# A minibinder against the glycine loop of SH3 domain-binding glutamic acid-rich protein

A loop glycine was the most distinctive residue of this site on SH3 domain-binding glutamic acid-rich protein from Autobranchia. Having no side chain, it left its backbone open to a partner. No assay was performed: all structures and effects on binding were predicted by a model.

Target sequence: MVIKVYISSVTGNSKMRKQQQHVQSTLESFKIDFENIDISCPNNEEDKKFMRANSKTPEGSTVPLPPQIFNEEEYCGDYEDFDLNVEDNLLYEFLKMAPQKKTSEASVTVTGEKPVEEGNENKEESKGEEGGETTE

Starting binder, 74 residues: SNSKKKKEEEEFSEEDDENYDPEGTRMLLNVLAKKYGLPRDFKDRKSIMRVLDIFKEDVFDIDLKYIRKYLLSQ

Predicted structure:
Amino acid sequence: MVIKVYISSVTGNSKMRKQQQHVQSTLESFKIDFENIDISCPNNEEDKKFMRANSKTPEGSTVPLPPQIFNEEEYCGDYEDFDLNVEDNLLYEFLKMAPQKKTSEASVTVTGEKPVEEGNENKEESKGEEGGETTE
Amino acid sequence: SNSKKKKEEEEFSEEDDENYDPEGTRMLLNVLAKKYGLPRDFKDRKSIMRVLDIFKEDVFDIDLKYIRKYLLSQ
């Protein structure tokens, strides 16, 4: 299973470059193996066509824009989707890796049925001693 | 909290330049010119518009805008 990040290393758009770097850095920090596919490379013309045919097109554009994230050939989403899912701690689900690795979530659902819960605010001490714990 | 720094500078400085990278645009132009066997230095507006029409199928709309800006500024 290989995560593929479609990028354009040659671009005059610094926003695109920063977004591509952010995706790459984030995947590295999560220790997720991934492959960069550089659509600006002449040898990757087929990959460029694949990305364009299988990625969503954001508002204000007529073509899909890098970065685009795939799990092998299955589309995961664009930068906006990536960023939101990272913020929500849903990166593995976004990458479609969850079906093969959702043991913890499944066990919670099965045993508690009410996962629920953040509710065990004992989470507060997982690192809560800092910040003066307003919650307490 | 820096929520309310004077905003006027950002209005002027970020008009279009905040994302425009002339060096990256030049590199992109080099790649495209090589792909189509075209020169990289265009001297008149007619040639520039013709080249942009050739490139539009290969680049993102924003990159085409930046290539146009780059070529017209030479």

The glycine, target G12, lay in a loop running from V10 to N13, followed by a helix bearing S14, K15, M16 and R17. Target M16, V63, L65 and P66 formed a nonpolar patch, and E45, K48 and R52 a charged flank. Each round altered the running best, initially the starting binder.

## The nonpolar patch and neighboring loops

Round 1 tested F60H+D61I+D63S. Binder F60 had rested on the nonpolar patch, while D61 had hydrogen-bonded to target T62, and D63 to target T11 and the G12 backbone. Relative to the running best, predicted affinity was neither appreciably raised nor lowered, and the substitutions were set aside. Binder H60 touched target S61 and L65, I61 touched target S61, and S63 had no lasting partner. New salt bridges, from binder E15 to target K15 and binder D58 to target R52, may have offset the lost hydrogen bonds.

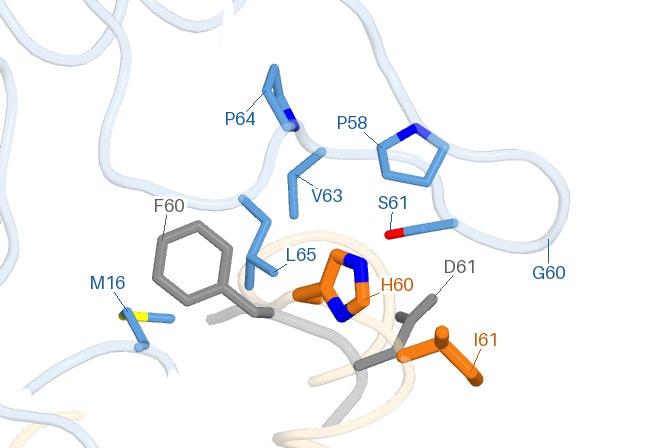
Binder F60H and D61I near target M16, S61, V63 and L65, with old side chains gray, new ones orange and target residues blue. Dashes in these pictures mark polar contacts in a single prediction; the discussion ignores those that don't recur across predictions.

Round 2 introduced G24L+D58R+Y66Q. Binder G24 had grazed target V10, T11, G12 and R17, D58 had hydrogen-bonded through backbone with target K48, and Y66 had lain against target G12 and N13. Computationally, the variant bound very unfavorably compared with the running best. No reliable pose emerged. Leucine may have crowded the loop, or arginine repelled the target's K48 and R52, but neither effect was isolated.

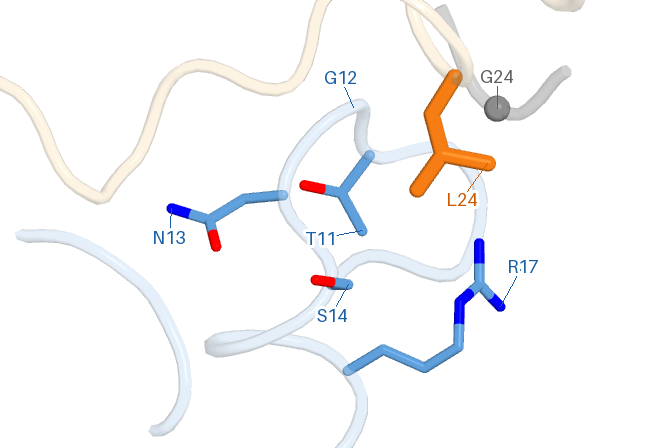
Binder G24L beside target T11, G12 and R17.

Round 3 made F60S alone, removing the binder ring that had covered target M16, V63, L65 and P66. By prediction, this was a non-event for binding, and it was not kept. Serine only brushed target R52, V63 and L65. Binder E15 again paired with target K15, while binder I62 left target N13. The ring was apparently dispensable despite its broad contact.

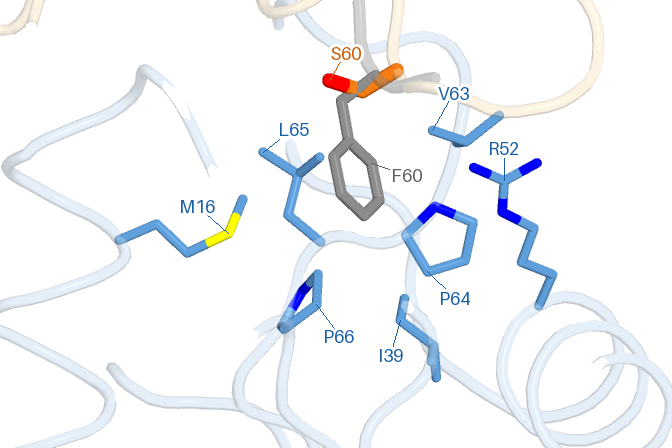
Binder F60S facing target M16, R52, V63 and L65.

## The glycine loop and its periphery

Round 4 combined T25I+L28F+D63Q. Binder T25 had skimmed target T11 and G12, L28 had leaned on target V10, and D63 had hydrogen-bonded to target T11 and G12. The computed verdict was that binding worsened. The complex could not be modelled with confidence. Three larger side chains may have overcrowded the loop, though their separate effects were unknown.

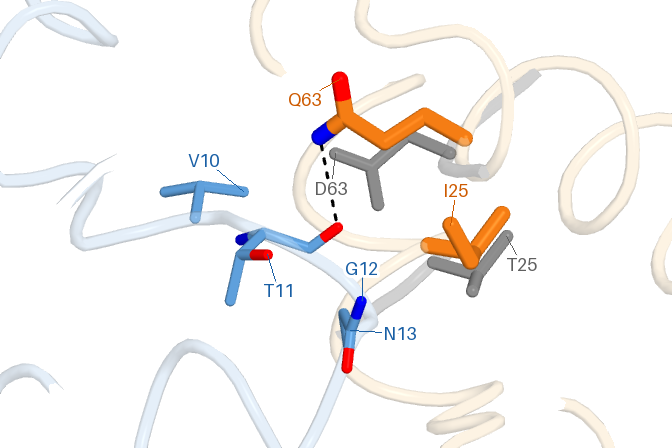
Binder D63Q and T25I around target V10, T11, G12 and N13.

Round 5 tested D17I in the binder's first helix, where the aspartate had made no persistent target contact. What this did to modelled binding was strengthen it, and the variant became the running best. Isoleucine also lacked a steady partner, but binder E15 bridged to target K15 and binder D63 settled against target T11. That bridge had appeared before without benefit, so the contacts offered an incomplete explanation. Removing one charge from an acidic stretch may have steadied the helix.

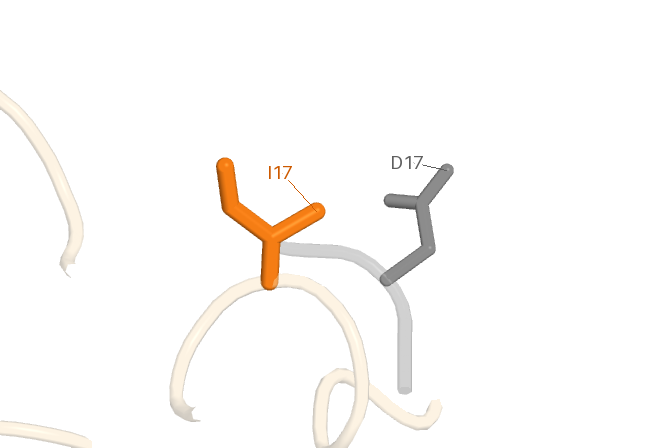
Binder D17I, with no target residue near enough to be drawn.

Round 6 made L28I, replacing the binder leucine that met target V10. Following this substitution, the binder was predicted to bind more weakly. Isoleucine reached both V10 and T11 of the target, but binder D63 no longer nestled against T11. Branching nearer the backbone may have disturbed the fit.

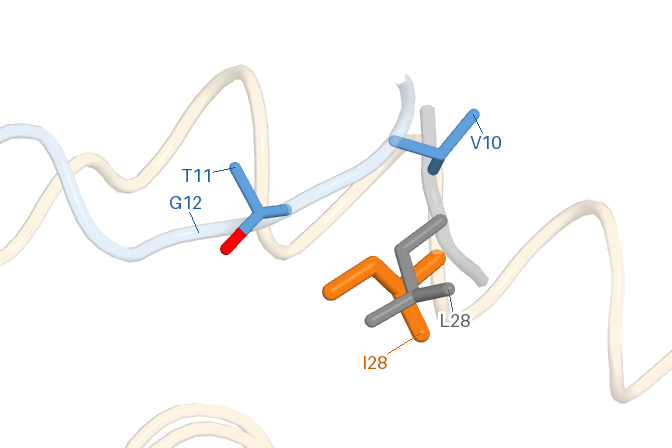
Binder L28I beside target V10, T11 and G12.

## The charged flank and the start of the target helix

Round 7 brought E57M+D58E+D63N. In the running best, binder E57 and D58 had lightly touched target R52 and K48, respectively, and D63 had engaged target T11 and G12. Relative to that design, predicted affinity was lowered. Yet binder M57 touched target T62 and made a backbone hydrogen bond with R52, E58 bridged to target K48, and N63 hydrogen-bonded to target T11, G12 and N13. Binder K35 also approached the like-charged target K48. That repulsion may have contributed, but the contacts did not settle the cause.

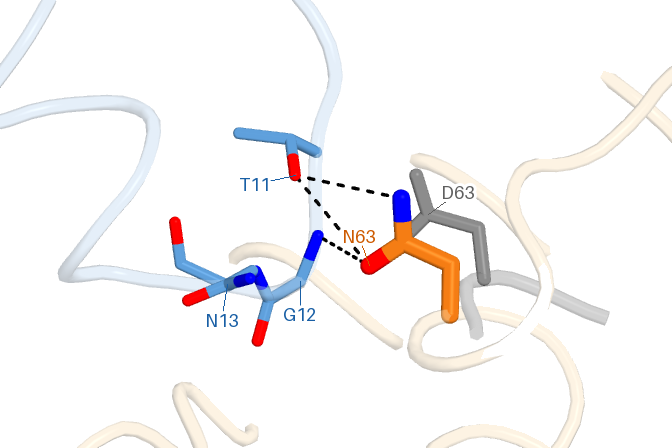
Binder D63N beside target T11, G12 and N13.

Round 8 tested N19D+G24P+I62E. Binder N19 had made backbone hydrogen bonds with target S14 and rested against K15, G24 had sat lightly against the glycine loop, and I62 had brushed target N13. Computationally, the variant bound far less favorably than the running best. Its placement was uncertain. Proline could have distorted the binder's second helix, though either new charge might also have been responsible.

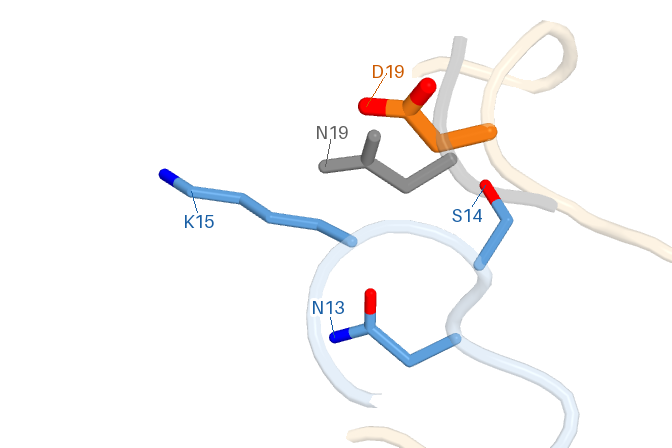
Binder N19D near target N13, S14 and K15.

Round 9 made D21Y. Binder D21 had lain against target G12, sharing a backbone hydrogen bond with it, and had formed a salt bridge with target R17. The calculation marked this as a loss for binding. Tyrosine preserved the backbone bond and lay against G12 and R17, but could not pair charges. Surface contact was evidently a poor replacement for the salt bridge.

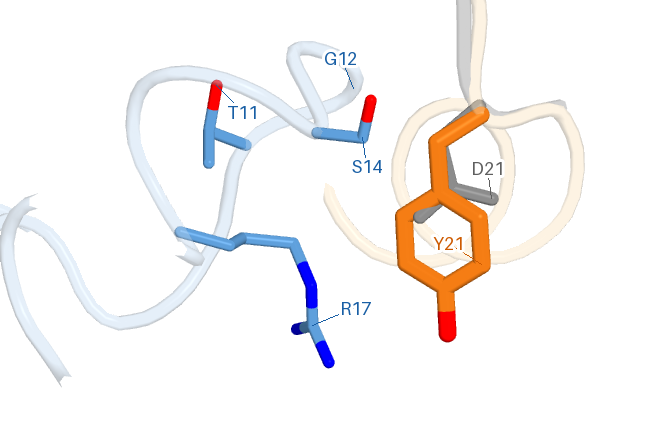
Binder D21Y beside target G12 and R17.

## The surfaces around target M16, V10 and R17

Round 10 tested F60L, at the binder phenylalanine spanning the nonpolar patch. The predicted verdict was that binding worsened greatly. Leucine retained target M16, L65 and P66 but lost V63. Since serine had surrendered more contact without penalty, the contacts did not explain this result.

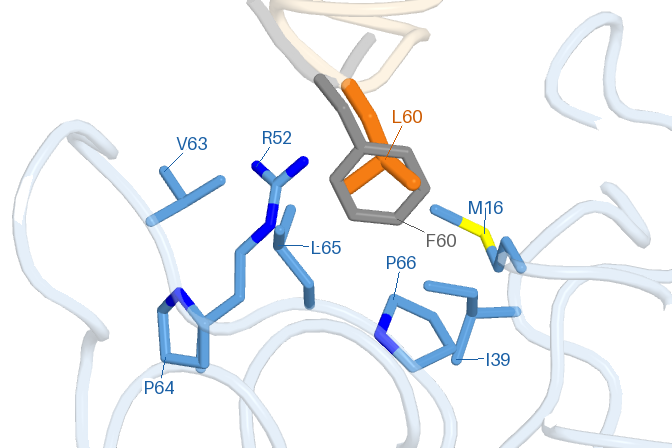
Binder F60L facing target M16, V63, L65 and P66.

Round 11 combined F60W+D61S+D63G. Binder F60 had covered the patch, D61 had hydrogen-bonded to target T62, and D63 to target T11 and G12. Their computed effect was to weaken binding. Tryptophan touched target S8, M16, L65 and P66, binder S61 hydrogen-bonded to the target G60 backbone, and binder G63 had no steady contact. Both aspartates had been replaced in round 1 without net cost, so the bulky ring or a glycine-loosened helix were plausible, unproven causes.

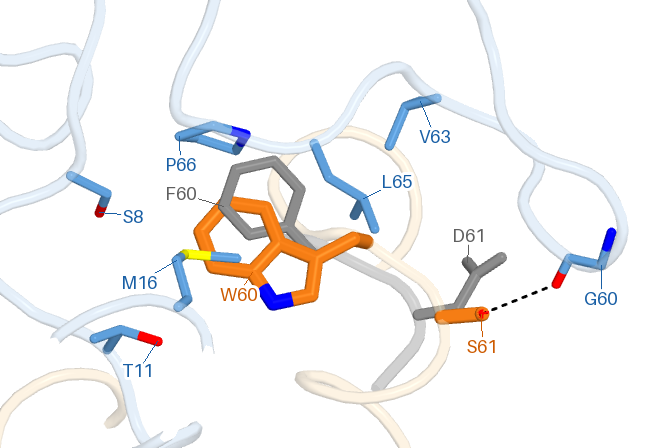
Binder F60W and D61S near target S8, M16, G60 and L65.

Round 12 made L28M, again at the binder leucine adjoining target V10. Following this substitution, modelled binding was weaker. Methionine, like isoleucine, touched target T11 as well as V10. The position seemed to favor leucine's particular shape over nonpolar character alone.

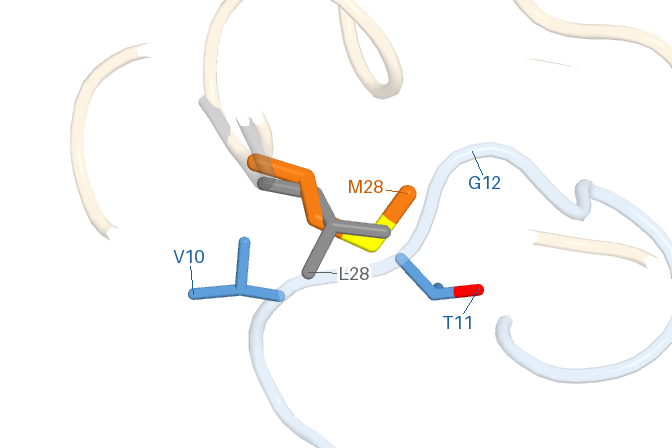
Binder L28M beside target V10, T11 and G12.

Round 13 tested D21K, reversing the charge of the binder residue that had held target G12 and R17. Relative to the running best, predicted affinity was sharply lowered. The backbone bond to G12 survived and lysine touched target S14, while binder N19 gained a hydrogen bond to S14 and binder F60 reached target S8. The salt bridge was gone, and a positive charge near R17 probably explained why lysine fared worse than neutral tyrosine.

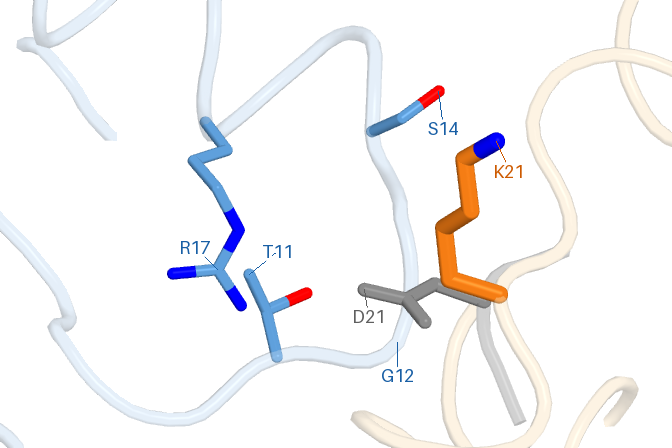
Binder D21K near target G12, S14 and R17.

Round 14 made F60D, putting an acid where the binder's ring had met target M16, V63, L65 and P66. Computationally, the variant bound favorably compared with the running best and replaced it. Aspartate kept only the L65 contact. Binder K35 gained a salt bridge to target E45, although like charges also drew close: K35 to target K48, and binder D58 to E45. Aspartate may have suited the binder loop or the positive charge of nearby target R52, but no bond to R52 was seen and the reason remained uncertain.

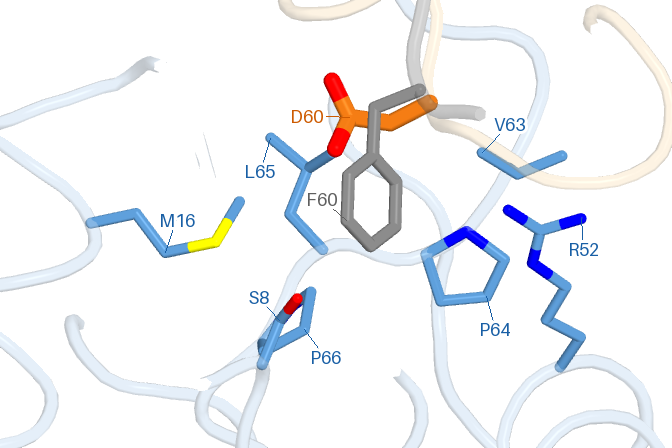
Binder F60D near target M16, R52, V63 and L65.

## The loop from V10 to N13, and target R52

Round 15 introduced D21E+V31A+Y66E. Binder D21 had engaged target G12 and R17, V31 had touched target V10, and Y66 had covered target G12 and N13. By prediction, this was a severe loss for binding. No trustworthy pose was obtained. The longer acid may have fitted poorly, or the loop may have lost needed cover from valine and tyrosine; the round could not distinguish these possibilities.

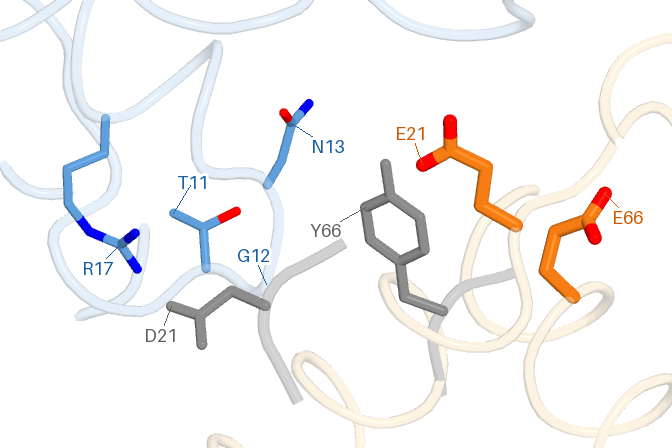
Binder D21E and Y66E near target G12, N13 and R17, with the variant laid onto the earlier design's pose.

Round 16 tested D63E. Binder D63 had pressed against target T11 and hydrogen-bonded to it and the G12 backbone. The computed verdict on binding was steady, and the running best stood. Glutamate reproduced those contacts, although binder D61 lost its hold on target T62. The loop appeared able to accept either acid.

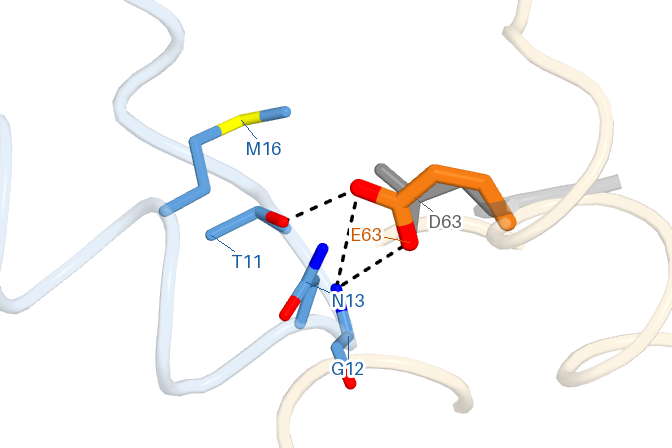
Binder D63E beside target T11, G12 and N13.

Round 17 made E57D, where binder E57 had formed a backbone hydrogen bond with target R52. This left predicted binding essentially as it was, and the substitution was not retained. Aspartate made the same bond, as might be expected of a contact involving backbone.

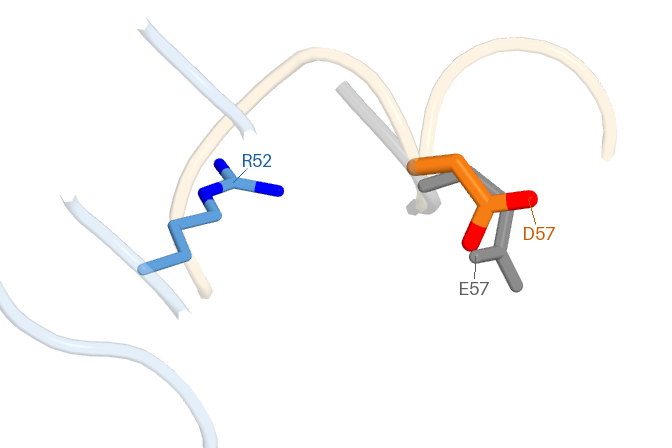
Binder E57D near target R52.

Round 18 combined V31M+L32T+Y66F. Binder V31 had met target V10, L32 had lacked a lasting target contact, and Y66 had lain over target G12 and N13. Following these substitutions, the binder was predicted to bind more strongly and became the running best. M31 reached target S40 as well as V10, T32 still had no steady partner, and F66 preserved the ring's contacts. Binder I62 also came to rest against target N13. Methionine's longer reach was a plausible contributor, but no substitution could be credited alone.

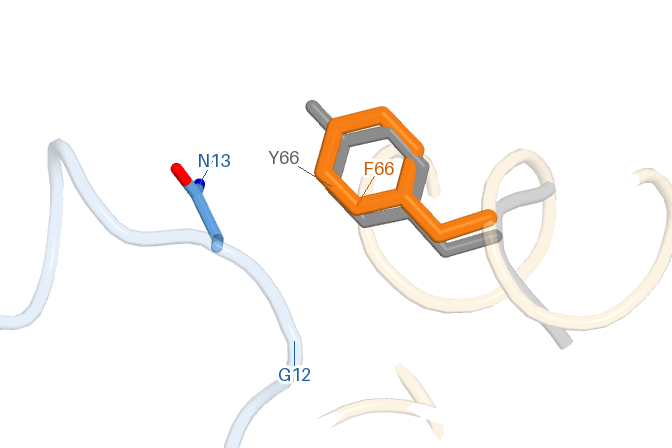
Binder Y66F against target G12 and N13.

## The assembled interface

The best design overall carried D17I+V31M+L32T+F60D+Y66F. It was predicted to bind far better than the starting binder, with a confidently modelled interface.

Final sequence: SNSKKKKEEEEFSEEDIENYDPEGTRMLLNMTAKKYGLPRDFKDRKSIMRVLDIFKEDVDDIDLKFIRKYLLSQ

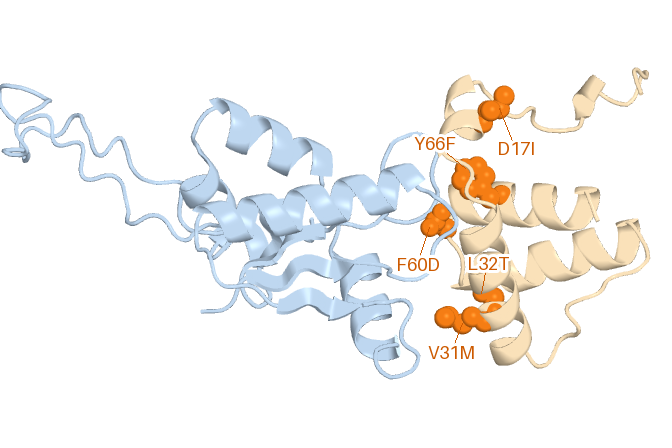
The whole final complex, with the target pale blue, the binder pale orange and side chains that differ from the start as orange spheres.

The predictions favored a binder wrapped around the target's glycine loop. Aspartate was preferred at binder position 21, joining the G12 backbone and pairing with target R17. Leucine was preferred at binder 28 against target V10, and either acid served at binder 63 against target T11 and G12. Binder M31 and an aromatic ring at 66 completed the cover, though their support came from combined substitutions. Around this core, binder N19 held target S14, binder D61 held target T62, and binder E15, K35 and D58 paired with target K15, E45 and K48, respectively.

The predictions also favored isoleucine at binder 17, outside the interface, and aspartate at binder 60, despite its nonpolar surroundings. They argued against leucine at 60, isoleucine or methionine at 28, and tyrosine or especially lysine at 21. Replacing binder G24 was suspect, although it was never tested alone. On this target, additional contacts were by themselves a poor guide to predicted affinity.